An antibody Fv against the TnpV protein

The starting design is an antibody Fv modelled against a mostly helical surface of the TnpV protein from Eubacteriales.

Starting design: VH: QVQLVQSGAEVKKPGASVKVSCKAFGYTGRVLIIHWVRQAPGQGLEWVGWIIFELDIANYAQKFQGRVTMTRDTSISTAYMELSRLRSDDTAVYYCARMIVSRPGSLTLDYWGQGTMVTVSS VL: DIQMTQSPSSVSASVGDRVTIACRASQSIGNRLNWYQQRPGKAPQLLIYAASNLQSGVPSRFSGSGSGTDFTLTINSLQPEDFATYYCQQNVGMLATFGGGTKLEIK

Target: MKNETTVRTEIHYAQVRDYQLPLLTLPQTDNHEPLGKYARMYRTYLKTQRPVLYSRMLLNGSLWPHLQDVQKTACEWLERTMTNLLDKYPAPDKERAQLLWVAHMNGLKAQAEEVVVREVVYTE

Co-folded model of the target and the binder:
Amino acid sequence: MKNETTVRTEIHYAQVRDYQLPLLTLPQTDNHEPLGKYARMYRTYLKTQRPVLYSRMLLNGSLWPHLQDVQKTACEWLERTMTNLLDKYPAPDKERAQLLWVAHMNGLKAQAEEVVVREVVYTE
Amino acid sequence: QVQLVQSGAEVKKPGASVKVSCKAFGYTGRVLIIHWVRQAPGQGLEWVGWIIFELDIANYAQKFQGRVTMTRDTSISTAYMELSRLRSDDTAVYYCARMIVSRPGSLTLDYWGQGTMVTVSS
Amino acid sequence: DIQMTQSPSSVSASVGDRVTIACRASQSIGNRLNWYQQRPGKAPQLLIYAASNLQSGVPSRFSGSGSGTDFTLTINSLQPEDFATYYCQQNVGMLATFGGGTKLEIK
């Protein structure tokens, strides 16, 4: 069963006291650890644009550390770039103009993310 | 082949300003990020800051906050660093360098300009 | 603010010697450390990135190791062109902080 409508997660999945419960669960794939957004983008990039490199890194065990490095670097770049964009383009008062604040922050994030993705994720 | 060519040497008096230029030739990337690094005579390398051309934003080392301004002109692929209220300990060679990713997660300064000597003396 | 400390500040050695240069970060930087070589009167040149990877065109006698806070640059069998000043540099958060440098002089 897919967990989307049960994001409230009180679909009676499990805290069982004494007897049981038939739980509907999705077949579990071996999901060792969640990858961040930029690591997933980089993995897809490697699979499609650099398949020989992808296969080599997978076989020699360096893929996951490399994906984690990309995620960490991308987040650091995004944070630094956002800080400097906000210094140049200050946000409106969140309490007085929440919709304008959201639009402003999303716009700056999109600009920062384009730079980060081009330079950190879609390389090699 | 990427090249960074800087403006010529400058001699300035204390209290003046200097503006050094750094023109990029032959680059192939879409994003150009230029770092500025200085080196006083007989001393080590000291990072001053960077500018991202596409976004026209700069980040300065805290030591230089308030005295340095980094700008660029995308039509001629040129970065500028202006340092104001000069004092004798600002005498140094000022380098520009392009930041590149040597592999994801590894940010390097692989392309350097030839350096610009700025001398501050009475 | 991350501080980078290099040691020694200078070292005297002969052609053929093995030299090790140390760099220490004030906090963990993972593998985000680069090494640069600077010959007198020239701009620095990248030698090693991500602590241990040789830049293209750099001789295999150069090697780097370490992670976290402690890093080393090793030069096996020094050549005359290796007499220069060496700098480590961290790049966490798009910042660049250089160590104080190690001058390698001919004995």

Binder residues are marked VH or VL and numbered sequentially along each chain; unmarked residues are the target's. The VH loops lie against Trp77, Leu85, Val115 and their neighbours, while VL meets Thr73, Glu76, Trp77 and Arg80. Every structure and binding effect here is a computed estimate, presumably sensible but not measured.

1. How does VL Gly93Phe affect binding? Very unfavourably: predicted binding suffers badly. The backbone of this CDR-L3 glycine hydrogen-bonds to Glu76 and Arg80, and with phenylalanine the design has no reliable placement. So close an approach probably leaves no room for a ring.

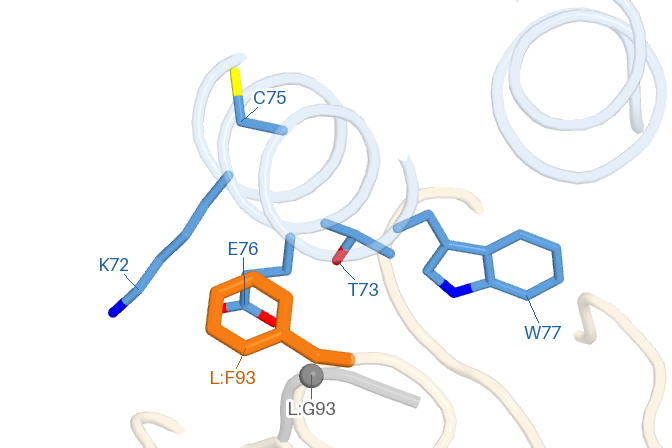
VL Gly93Phe laid onto the earlier pose, with the old residue gray, the new one orange and target residues, including Glu76 and Trp77, blue. Only one of the repeated predictions is pictured each time, with dashes for its possible hydrogen bonds; only those that persist from model to model count as bonds in the text.

2. Is VL Leu95Trp enhancing, neutral or detrimental to affinity? Strongly detrimental, by prediction. The CDR-L3 leucine rests against Arg80, whereas the tryptophan design cannot be positioned with confidence. The indole may be too bulky here.

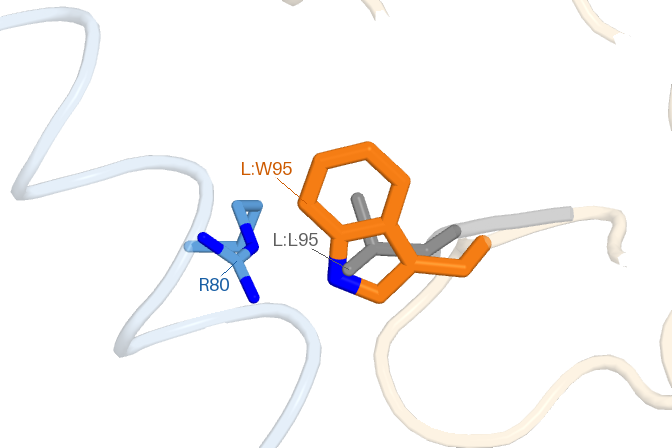
VL Leu95Trp beside target Arg80.

3. Is binding lost with VH Glu54Met and VH Ile57His? Yes, modelled binding declines steeply. In CDR-H2, the glutamate forms a salt bridge with Arg118 while lying near Glu114, and the isoleucine contacts Thr81, Asn84 and Leu85. The new design finds no dependable pose. A polar ring may suit the isoleucine's site poorly, but this design cannot separate the two mutations.

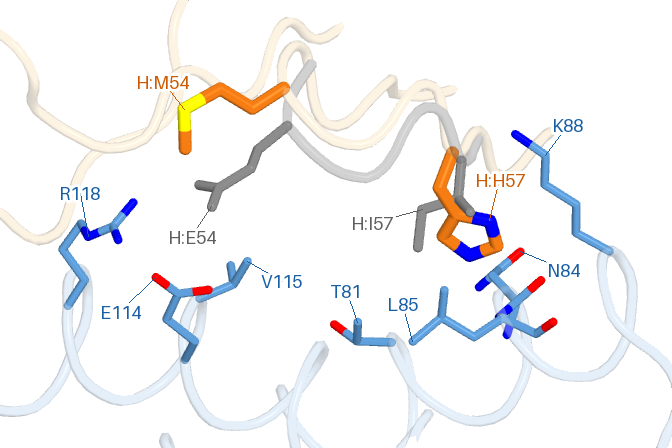
VH Glu54Met and VH Ile57His laid onto the earlier pose, with target Asn84, Leu85, Glu114 and Arg118.

4. What is the effect of VH Ile52Gln with VH Leu55Tyr? Neutral: predicted binding is about the same. VH position 52 goes from grazing Thr81 to grazing Val115. The tyrosine keeps leucine's contact with Val115, adds Leu85 and Gln111, and makes backbone-mediated hydrogen bonds with Lys88 and Gln111. Packing lost elsewhere, including VH Ile57 against Leu85, may offset these gains. Neither mutation is kept.

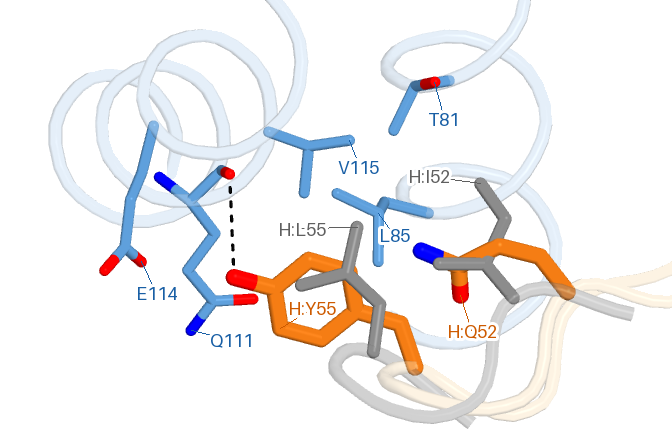
VH Ile52Gln and VH Leu55Tyr with target Thr81, Leu85, Gln111 and Val115.

5. Does VL Met94Phe raise affinity, lower it or leave it alone? It greatly lowers computed affinity. Both side chains lie against Trp77 and Arg80, so the local contacts do not explain the drop. Elsewhere, VH Asn59 loses its hydrogen bond to Asn84 and VH Pro104 leaves Thr123, suggesting that a rigid ring shifts the fit where flexible methionine adapts.

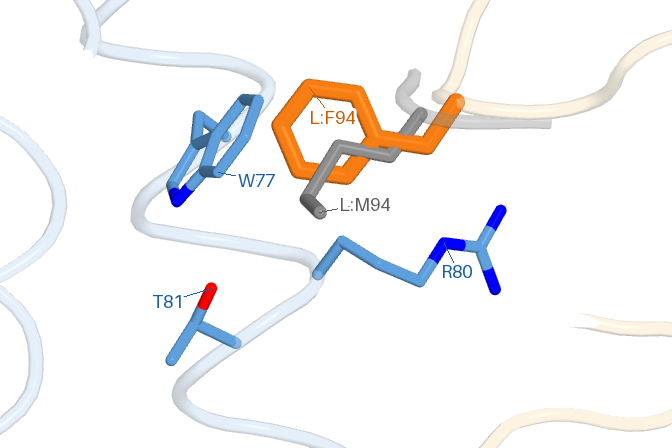
VL Met94Phe beside target Trp77, Arg80 and Thr81.

6. Is binding lost with VL Arg32Ser? Yes, it is predicted to fall sharply. The CDR-L1 arginine hydrogen-bonds to Thr73 and pairs with the charge of Glu76. Serine makes no lasting contact, presumably because it is short and uncharged.

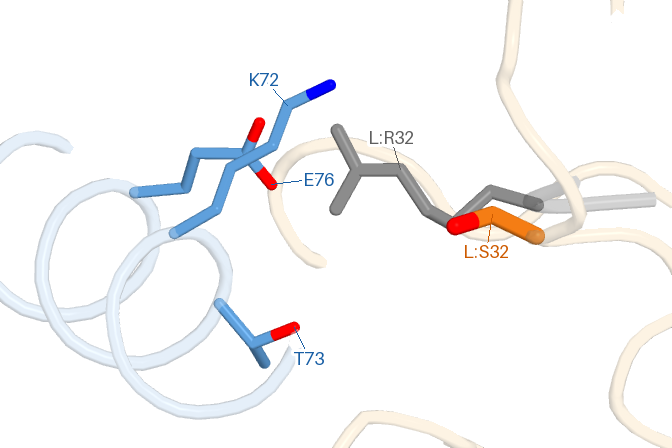
VL Arg32Ser with target Lys72, Thr73 and Glu76.

7. How does binding respond to VH Glu54Val? Favourably: predicted binding improves. Glutamate bridges to Arg118 but also sits near the negative Glu114, while valine only brushes Val115. Relief of that repulsion plausibly outweighs the lost salt bridge. Methionine also removes the charge, which casts suspicion on the histidine in design 3. This design becomes the running best.

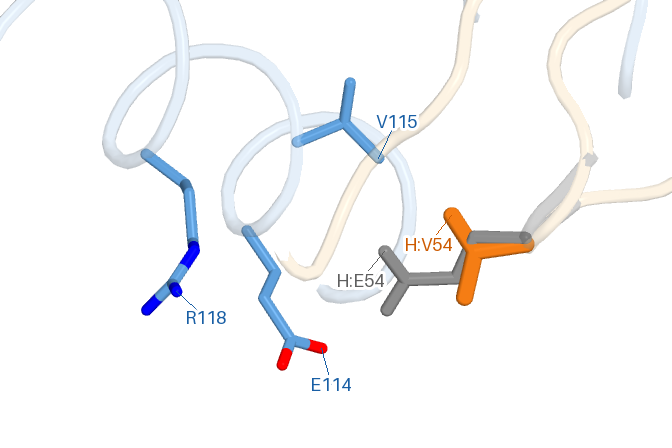
VH Glu54Val with target Glu114, Val115 and Arg118.

8. Is VH Leu55Asn enhancing, neutral or detrimental? Severely detrimental to expected affinity. In the running best, leucine sits against Gln111 and Val115; with asparagine, no trustworthy pose emerges. Since tyrosine is tolerated in design 4, the site seems to need a sizeable nonpolar surface.

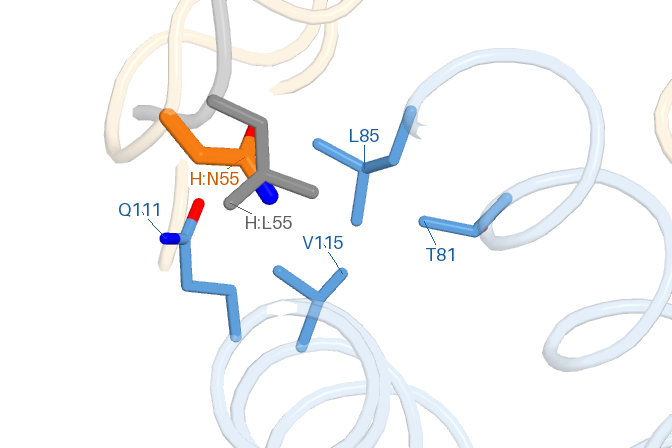
VH Leu55Asn with target Leu85, Gln111 and Val115.

9. Is binding lost with VH Ile57Glu? Yes, computed binding is far weaker. Isoleucine nestles among Thr81, Asn84, Leu85 and Lys88, and the glutamate design has no convincing placement. Burying a charge beside Leu85 probably costs more than Lys88 can repay. A preference for nonpolar residues would also fit design 3.

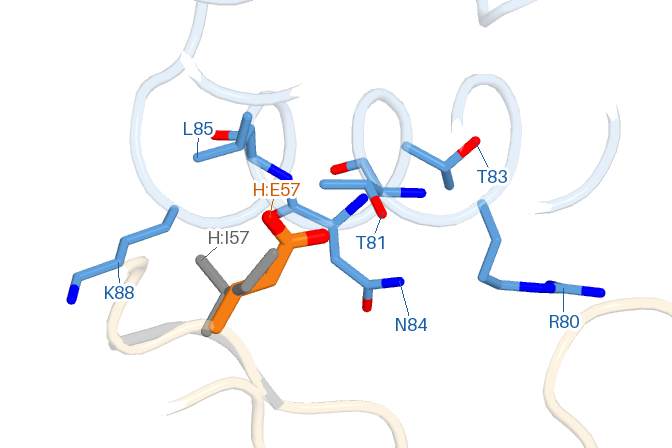
VH Ile57Glu laid onto the earlier pose, with target Thr81, Asn84, Leu85 and Lys88.

10. What do VH Pro104Asn and VL Arg32Asn together do to binding? Predicted binding suffers greatly. The CDR-H3 proline touches His66 and Asp69, but its replacement holds no stable contact. The pose changes, and VL position 32 leaves Thr73 and Glu76 for Gly107. Given design 6, losing the arginine could be enough, so the proline's share is unknown.

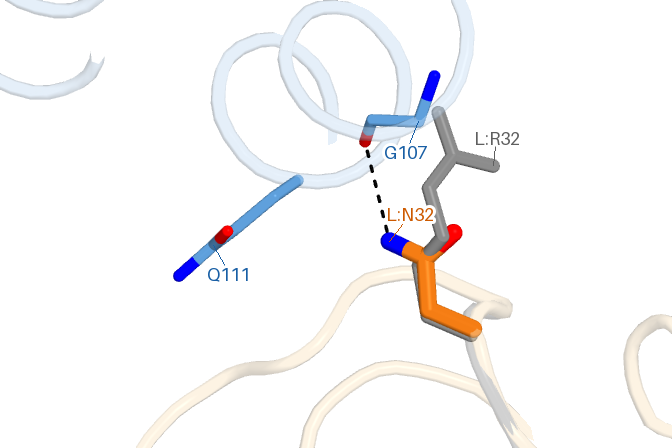
VL Arg32Asn with target Gly107 and Gln111, the old binder laid onto the new pose.

11. Does VH Leu109Lys enhance affinity, reduce it or neither? It enhances modelled affinity. Neither side chain at this CDR-H3 position steadily touches the target, so direct contacts offer no explanation. The loops may settle differently: VH Ile33 gains Glu119, VH Ile52 gains Val115 and VH Leu55 gains Leu85, while VH Ile57 leaves Thr81 and VH Met99 leaves Trp77. The lysine joins VH Val54 in the running best.

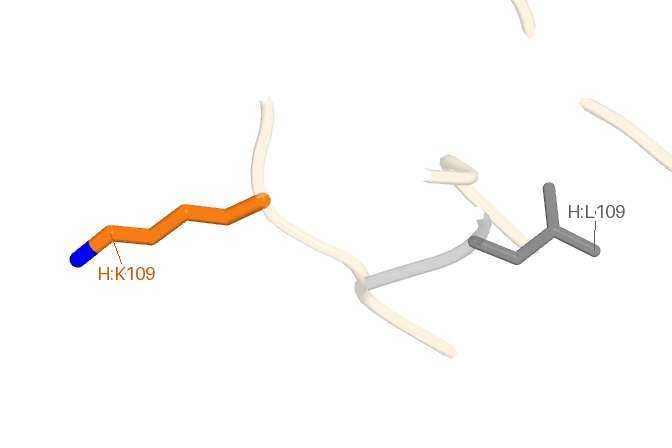
VH Leu109Lys, the old binder laid onto the new pose, with no target residue near enough to draw.

12. Is binding lost with VH Leu107Ile? No, it is predicted to be roughly preserved. Leucine only skims Arg50, and isoleucine only skims Glu124. Such marginal contact probably makes the side chain's branching unimportant. The running best keeps leucine.

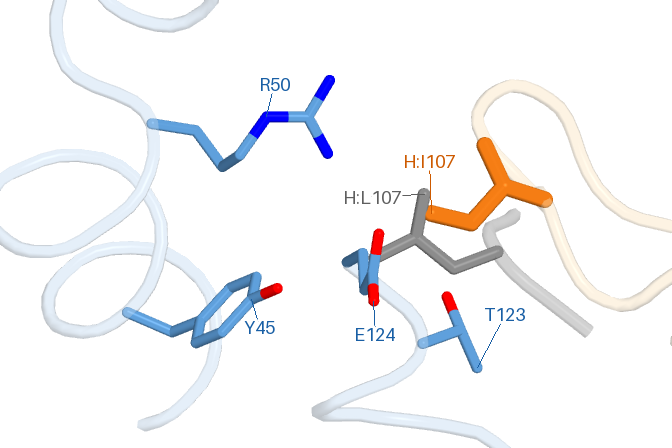
VH Leu107Ile with target Tyr45, Arg50, Thr123 and Glu124.

13. How does VH Val31Arg affect binding? Expected binding is essentially unaltered. The CDR-H1 valine contacts Val115, Arg118 and Glu119. Arginine forms a salt bridge with Glu114 but lies against the positive Arg118, so attraction and repulsion may cancel. The mutation is not carried forward.

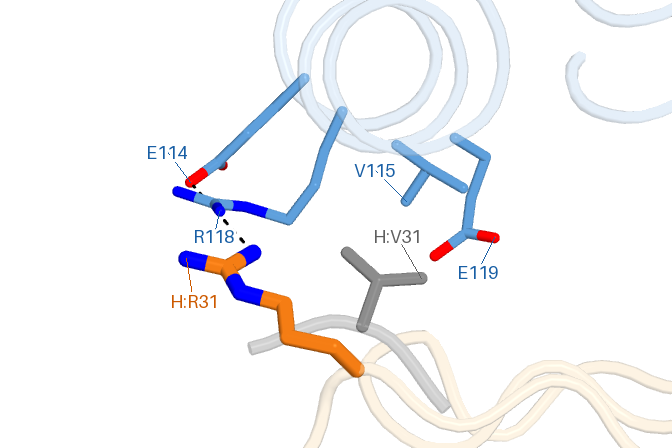
VH Val31Arg with target Glu114, Val115, Arg118 and Glu119.

14. Is VH Thr108Arg with VL Asn31Ser enhancing, neutral or detrimental? Enhancing: predicted affinity rises. The CDR-H3 threonine scarcely reaches Thr123 and Glu124. Arginine lies against both, hydrogen-bonds to their backbones and forms a salt bridge with Glu119. In CDR-L1, serine bonds to Asp69 through its backbone, replacing the asparagine's hydrogen bond. A long, positive side chain plausibly suits the target's acidic end, though neither mutation is tested alone. Both are kept.

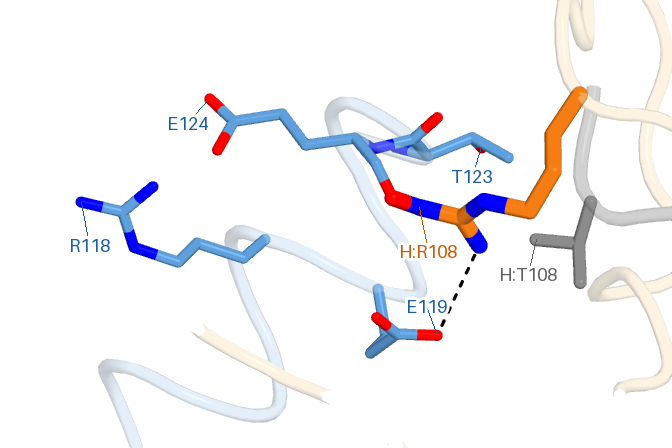
VH Thr108Arg with target Arg118, Glu119, Thr123 and Glu124.

Design 14 is the best overall, carrying VH Glu54Val, VH Thr108Arg, VH Leu109Lys and VL Asn31Ser. Its interface is modelled with confidence, and it is predicted to bind far better than the starting design.

Final design: VH: QVQLVQSGAEVKKPGASVKVSCKAFGYTGRVLIIHWVRQAPGQGLEWVGWIIFVLDIANYAQKFQGRVTMTRDTSISTAYMELSRLRSDDTAVYYCARMIVSRPGSLRKDYWGQGTMVTVSS VL: DIQMTQSPSSVSASVGDRVTIACRASQSIGSRLNWYQQRPGKAPQLLIYAASNLQSGVPSRFSGSGSGTDFTLTINSLQPEDFATYYCQQNVGMLATFGGGTKLEIK

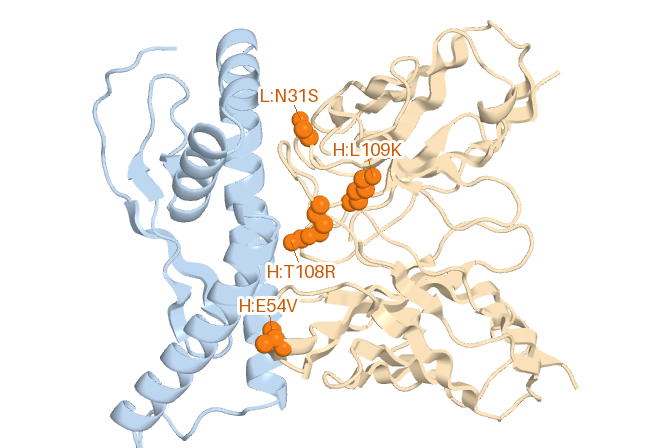
The final complex, with the target pale blue, the binder pale orange and side chains that differ from the start as orange spheres.

Along the target helix from Thr73 to Arg80, the predictions favour a close fit from VL: arginine at 32 to pair with Glu76, glycine at 93 for backbone hydrogen bonds, and methionine and leucine at 94 and 95. Near Leu85 and Val115, they favour nonpolar bulk at VH 55 and 57 and an uncharged residue such as valine at VH 54. In CDR-H3 they favour lysine at VH 109, apparently acting indirectly, and arginine at VH 108 facing Glu119, at least alongside VL Ser31.

They argue against aromatic rings at VL 93 to 95, short polar residues at VL 32 or VH 55, and polar or charged residues at VH 57. Charges at VH 31 or 54 bring no predicted benefit, probably because Glu114 and Arg118 lie close together and whatever one attracts, the other repels.